Mutations in a nanobody designed against a DUF2203 domain-containing protein

The target is a DUF2203 domain-containing protein from Chloroflexota.

Target sequence: MAKIFFTLEEAQGYINWLEEEFGAIQSLQNKINELDEKIQKVESGISLNGGGPISEQISNYSNERDDIFRLVEEKIDSIHQRGILVKSIEHALVDFPSILENKEIYLCWHGGEDEILYWHEVDVGFSGRRPL

Starting nanobody, numbered sequentially along the chain: QVQLQESGGGLVQAGGSLRLSCAVSGSSVSLYVTGWYRQAPGKQREFVASITPIDNTYYRDSVKGRFTISRDNAKNTVYLQMNSLKPEDTAVYYCNAWRDPPDQDINILSYWGQGTQVTVSS

Backbone model:
Amino acid sequence: MAKIFFTLEEAQGYINWLEEEFGAIQSLQNKINELDEKIQKVESGISLNGGGPISEQISNYSNERDDIFRLVEEKIDSIHQRGILVKSIEHALVDFPSILENKEIYLCWHGGEDEILYWHEVDVGFSGRRPL
Amino acid sequence: QVQLQESGGGLVQAGGSLRLSCAVSGSSVSLYVTGWYRQAPGKQREFVASITPIDNTYYRDSVKGRFTISRDNAKNTVYLQMNSLKPEDTAVYYCNAWRDPPDQDINILSYWGQGTQVTVSS
Repeated sequence: MAKIFFTLEEAQGYINWLEEEFGAIQSLQNKINELDEKIQKVESGISLNGGGPISEQISNYSNERDDIFRLVEEKIDSIHQRGILVKSIEHALVDFPSILENKEIYLCWHGGEDEILYWHEVDVGFSGRRPL
Repeated sequence: QVQLQESGGGLVQAGGSLRLSCAVSGSSVSLYVTGWYRQAPGKQREFVASITPIDNTYYRDSVKGRFTISRDNAKNTVYLQMNSLKPEDTAVYYCNAWRDPPDQDINILSYWGQGTQVTVSS
């Protein structure tokens, strides 16, 4: 499969969509954390209540948590399918493969930046970003 | 085990200033991209500022010109100087640190502080 290369203009067109996707991922991760807390609360009560409906509650919460994990994976896969490289989910950090002066480079975006303003060599990370 | 401890939050009137500190223990702060995130009630956590091991700094556009991030390696501490504060800056501010390897491992974990409340009254 041929590698996808972006112009700066093409990559800029994704920023609003990426903000939405990473915002949705954060909301899903918060839901996972809430479900984990619910499971722990129910587990702390199991020995007092004998376990029947409580065991069913834990199973239901766990199934919902697993479904949310799949939704997160689907969103990350959608980003990758467009040729965009996710470098950090937690920081909303992505690279767009591009070409500068006949060399492959990455256009780099961090969530919270209103536009793509930085690039780096493919073997360099976020810390080595240079202004365009 | 790396640990982050924020301090310097509080109540301030609009137009005022605060300086947040993030003390790092268990490793040298100079090895990390270190920064600040904030979260207001009912909103998502958002990036504020970061400083890299080679002293590049980055800011959310809404705080550029008002906030300054800096690092003191001798004290193993990162600072956020917040000037010209506005009510919309009211949030819990979290310190964050992570290593930026050149590989493509998307499971890179970071360290978080417990947060310090900043409240800006009108």

All structures and binding changes described here are computed predictions, and none has been measured.

1. The first candidate introduces Asp100Asn into CDR3 of the starting nanobody, which serves as the reference. Asp100 lies against target Gly125 and Phe126, and hydrogen bonds to the backbone of Phe126 and to both the backbone and side chain of Ser127. The mutation is predicted to be strongly harmful and is dropped. No reliable binding mode is found for the variant. Asparagine is similar in size, but it removes the charge and replaces an acceptor oxygen with a donor group, which suggests that this target loop needs the full carboxylate.

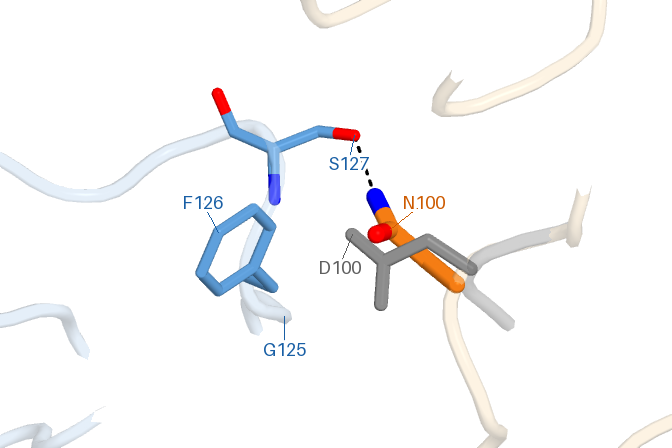
Asp100Asn beside target Gly125, Phe126 and Ser127, with the old side chain in gray, the new one in orange and target residues in blue. Here and below, any dashes link polar atoms that lie close in one sampled model; the text follows the consensus of the predictions, so the two can differ.

2. Ser110Tyr alters a CDR3 serine that hydrogen bonds to target Glu90. This change is computed to be highly unfavorable, so the serine stays. The nanobody can no longer be placed with confidence. Tyrosine also has a hydroxyl, but carries it at the end of a bulky ring that probably does not fit here.

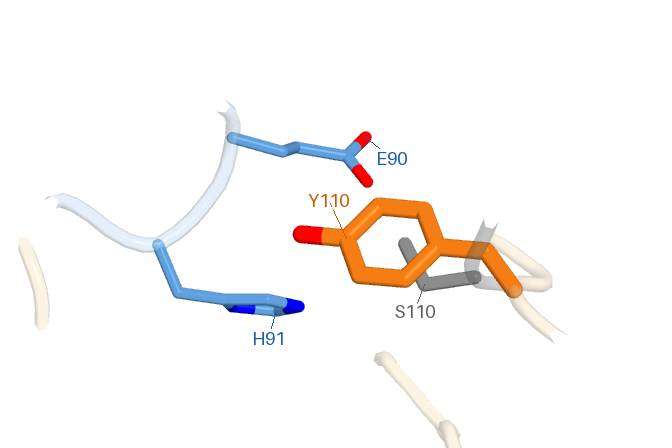
Ser110Tyr with target Glu90 and His91.

3. Asp105Gly removes a CDR3 side chain that only grazes target Lys87. The mutation is predicted to be harmless, but it brings no gain and is not kept. Glycine makes the same marginal contact. Despite their opposite charges, the aspartate and lysine apparently contribute little as a pair.

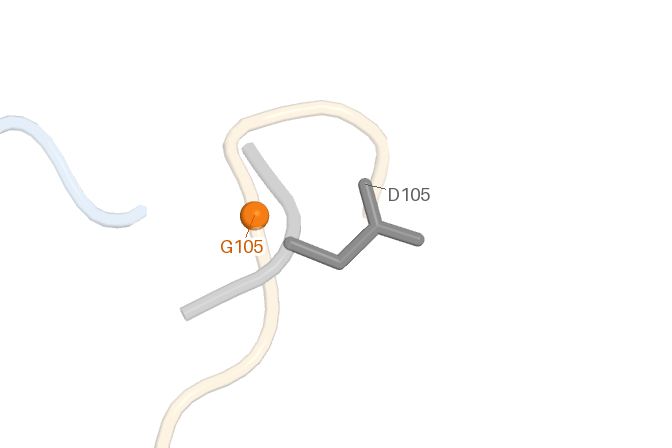
Asp105Gly, with no target residue near enough to be drawn.

4. In CDR2, Tyr58Arg replaces a ring that rests against target Tyr118, Phe126 and Arg129. The candidate is computed to be very unfavorable and is set aside. Its position on the target is uncertain. A likely explanation is that arginine gives up the aromatic packing while bringing a positive charge close to that of target Arg129.

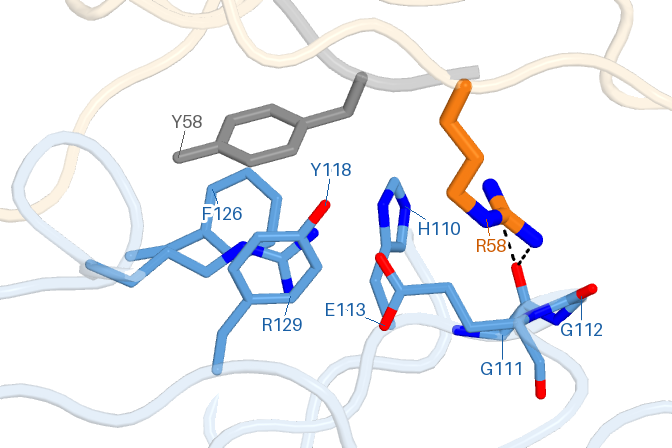
Tyr58Arg among target residues including Tyr118, Phe126 and Arg129.

5. Asn96, at the base of CDR3, makes only glancing contact with target His91, and this candidate carries Asn96Arg. The mutation is predicted to be severely harmful and is discarded. No dependable complex emerges. The loss of so faint a contact does not explain the result, although a long, charged side chain may crowd the interface or disturb the loop.

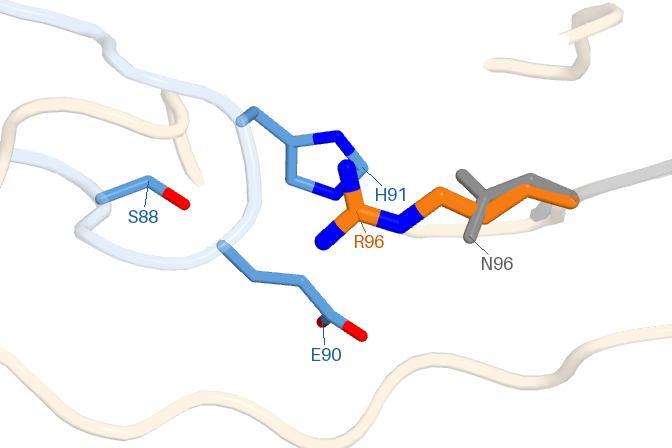
Asn96Arg with target Ser88, Glu90 and His91.

6. Thr52Gly removes a CDR2 side chain that sits against target Phe126 and Ser127. The effect is computed to be strongly unfavorable, and threonine is retained. The variant has no well-defined placement. Glycine presumably leaves a gap beside Phe126 and may also make CDR2 more flexible.

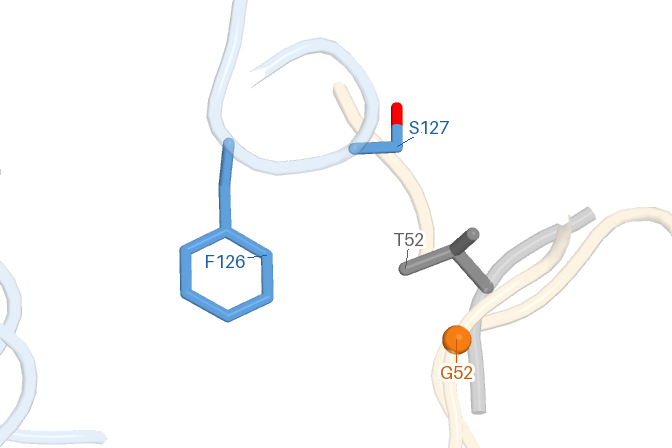
Thr52Gly with target Phe126 and Ser127.

7. Ser110Asn offers a different polar group in place of the serine that bonds to target Glu90. It is predicted to be very harmful, leaving the reference unchanged. As with tyrosine, the binding mode is unresolved. Hydrogen bonding ability alone seems insufficient, and the short reach and small size of serine may be what matter.

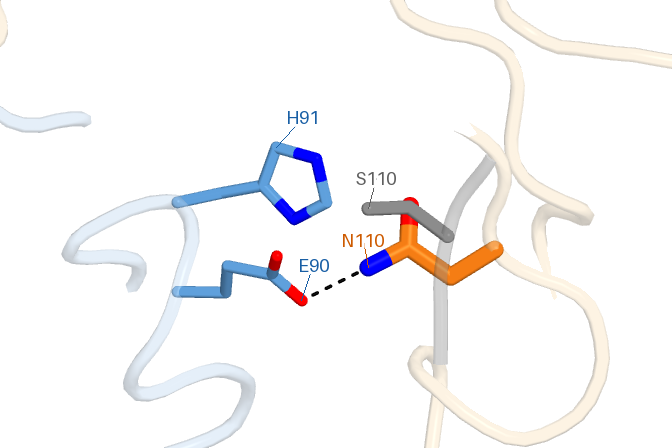
Ser110Asn with target Glu90 and His91.

8. Asn56Tyr changes a CDR2 residue that hydrogen bonds to the backbone of target Ser127. This candidate is computed to be highly unfavorable and is not carried forward. The prediction does not settle on a trustworthy complex. A large ring probably cannot reproduce the close approach of the small amide to the target backbone.

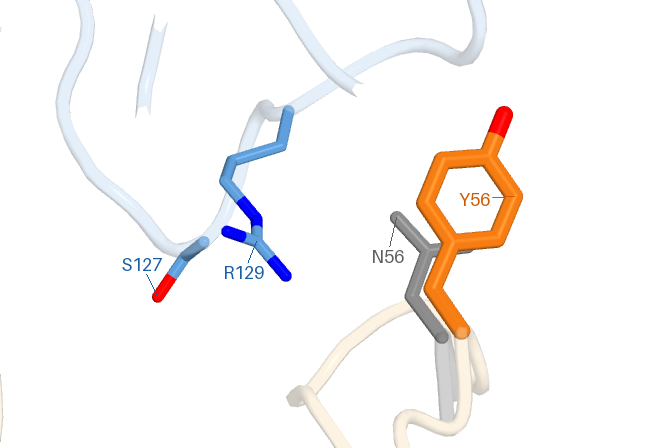
Asn56Tyr with target Ser127 and Arg129.

9. Thr52Lys puts a long, positively charged side chain where the nanobody's threonine meets target Phe126 and Ser127. The mutation is predicted to be strongly harmful and is dropped. The nanobody again lacks a credible placement. Together with the glycine result, this suggests that the site needs a compact side chain that fills the space without overfilling it. The charge of nearby target Arg129 may further disfavor lysine.

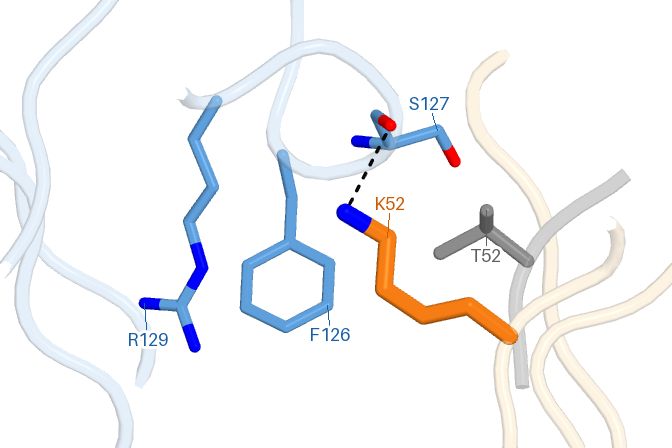
Thr52Lys with target Phe126, Ser127 and Arg129.

10. Ile108Lys alters a CDR3 residue that only brushes target Lys87 and Glu90. The change is predicted to be helpful, and this candidate becomes the reference. Lys108 itself makes just a faint contact with Glu90, with no salt bridge. The gains lie elsewhere: nanobody Ile106 forms a backbone-to-backbone hydrogen bond with target Ile89, and the backbone of nanobody Ser110 now bonds to Glu90. The benefit therefore appears to be indirect, perhaps because a polar residue here lets CDR3 settle better against the target.

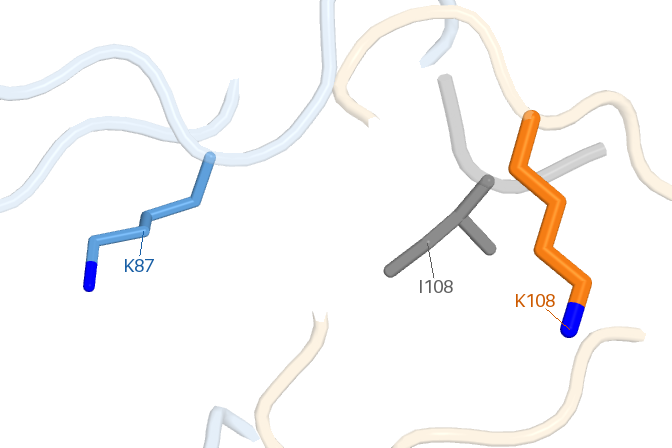
Ile108Lys with target Lys87.

11. Ser110Asp is made on the Lys108 reference, in which the serine bonds to target Glu90 through both its side chain and its backbone. The mutation is computed to be unfavorable and is not kept. Asp110 forms a hydrogen bond to target His91, but loses those to Glu90 and places its negative charge near the glutamate. The backbone bond between nanobody Ile106 and target Ile89 also disappears, as does the packing of nanobody Trp112 against Glu90. Repulsion plausibly shifts the loop, and all the replacements tried here are consistent with a preference for a small, neutral donor.

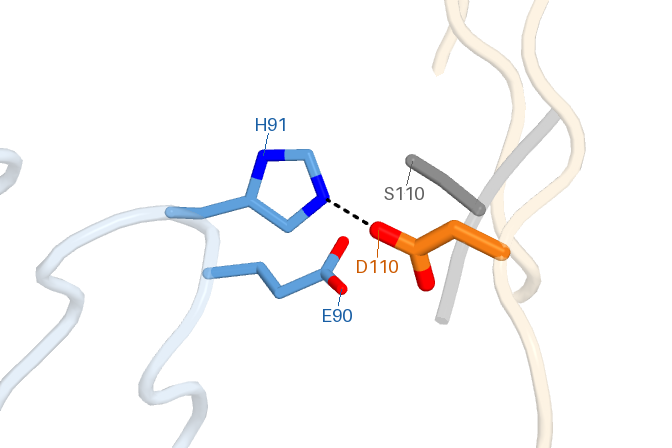
Ser110Asp with target Glu90 and His91.

12. Tyr58Arg is now tested in the Lys108 background. Here the nanobody's tyrosine contacts target Tyr118, Phe126 and Arg129, and also hydrogen bonds to the Arg129 backbone. The mutation is again predicted to be severely harmful and is discarded. No reliable complex is obtained. The improvement in CDR3 apparently cannot offset exchanging the ring for a positive charge at this separate patch.

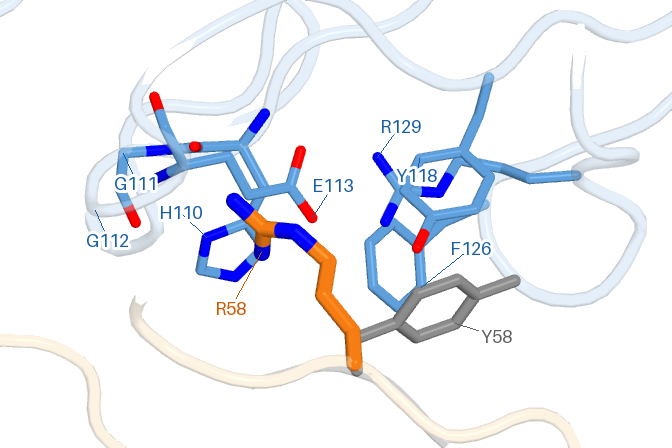
Tyr58Arg with target Tyr118, Phe126, Arg129 and the stretch from His110 to Glu113.

13. Pro101Tyr replaces a CDR3 proline that has no persistent contact with the target. The candidate is computed to be neutral, and the reference stands. Tyrosine finds no lasting partner either. The position seems to tolerate a large side chain without offering it any target surface to use.

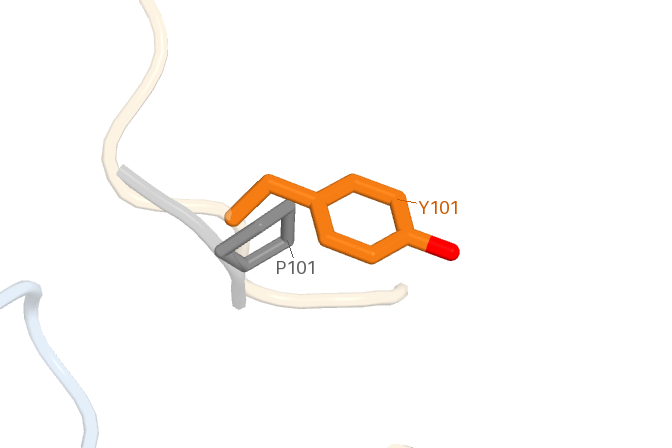
Pro101Tyr, with no target residue within drawing range.

14. Asn107Arg changes a CDR3 residue in marginal contact with target Ile89. This mutation is computed to be favorable, and it joins Lys108 in the new reference. Arg107 forms a salt bridge with Glu73 on a target helix. Its length and positive charge probably allow it to engage an acidic group beyond the reach of asparagine, with little existing contact sacrificed.

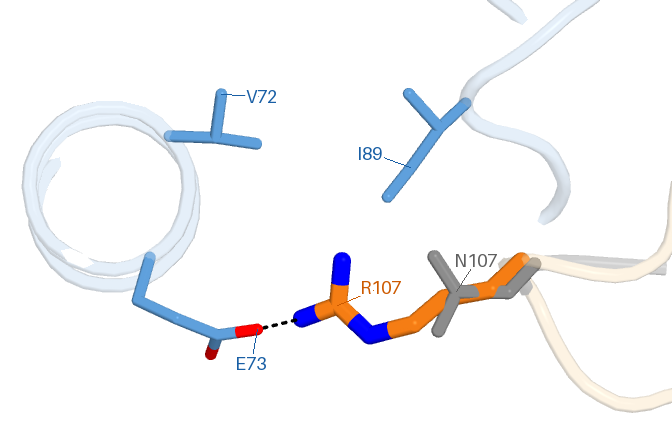
Asn107Arg with target Val72, Glu73 and Ile89.

15. Ile106Val shortens a CDR3 side chain that nestles against target Val86, Lys87 and Ile89, while its backbone bonds to that of Ile89. The change is predicted to be harmful, so isoleucine is retained. Val106 keeps the backbone bond and the contacts with Lys87 and Ile89, but no longer reaches Val86. The salt bridge between nanobody Arg107 and target Glu73 is also lost. The extra carbon of isoleucine likely completes the hydrophobic fit and helps hold the neighboring arginine in position.

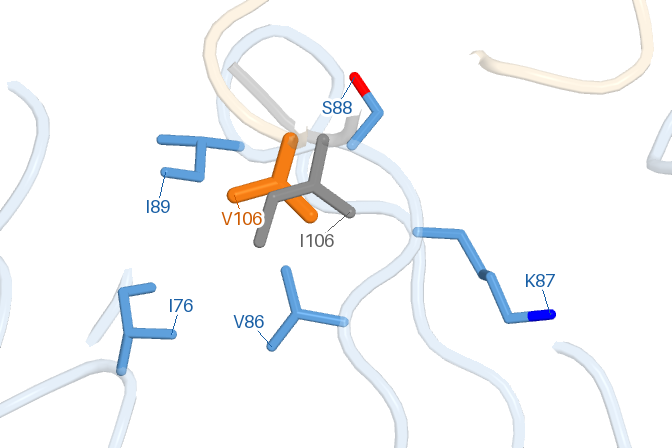
Ile106Val with target Ile76, Val86, Lys87, Ser88 and Ile89.

16. Tyr58Phe removes the hydroxyl from the CDR2 ring, which in the current reference lies against target Tyr118, Phe126 and Arg129. The mutation is predicted to be helpful and is adopted. Phe58 preserves the same packing. Nanobody Asn56 gains a hydrogen bond to the backbone of target Arg129, and framework Asp61 gains bonds to the backbones of target Gly112 and Asp114. Read alongside the arginine variants, this suggests that the ring is what the site requires, and that removing the hydroxyl may let nearby residues fit more closely.

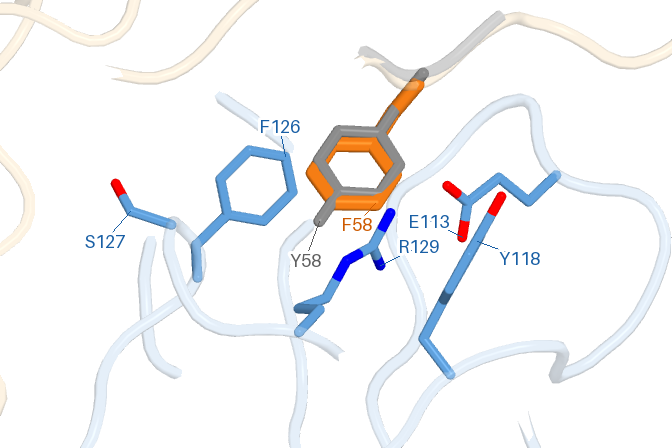
Tyr58Phe with target Glu113, Tyr118, Phe126, Ser127 and Arg129.

The best design overall combines Tyr58Phe, Asn107Arg and Ile108Lys. It is predicted to bind far better than the starting nanobody, and its interface is modelled with confidence.

Final sequence: QVQLQESGGGLVQAGGSLRLSCAVSGSSVSLYVTGWYRQAPGKQREFVASITPIDNTFYRDSVKGRFTISRDNAKNTVYLQMNSLKPEDTAVYYCNAWRDPPDQDIRKLSYWGQGTQVTVSS

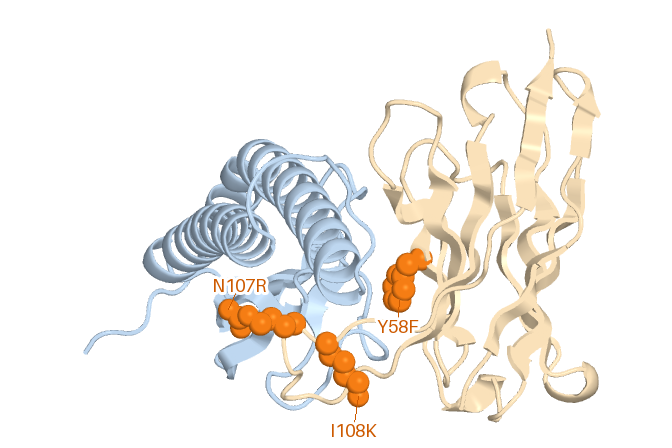
The whole final complex, with the target in pale blue, the nanobody in pale orange and the side chains that differ from the start as orange spheres.

The predictions favor a binder that closely fits the target loop around Phe126 and Ser127. This calls for a carboxylate at nanobody position 100, a compact threonine at 52, a small amide at 56 and an aromatic ring at 58, preferably phenylalanine. Nanobody Val33 and Trp98 also lie against Phe126, although neither was varied.

Along target Val86 to His91, the predictions favor isoleucine at nanobody position 106 for hydrophobic packing and serine at 110 to bond with Glu90. Arginine at 107 reaches target Glu73, and lysine at 108 seems to help indirectly. The framework adds untested contacts, including Tyr37 with target His91, Trp112 with Glu90, Phe47 with His110, Gln44 and Arg45 with the helix around Gln26, and Asp61 with the loop from Gly112 to Asp114.

Nanobody positions 101 and 105 accept the changes tried without predicted gain. The changes to avoid are long, positive side chains at 52, 58 or 96, larger or acidic residues at 110, a bulky ring at 56, loss of the charge at 100, and smaller side chains at 52 or 106.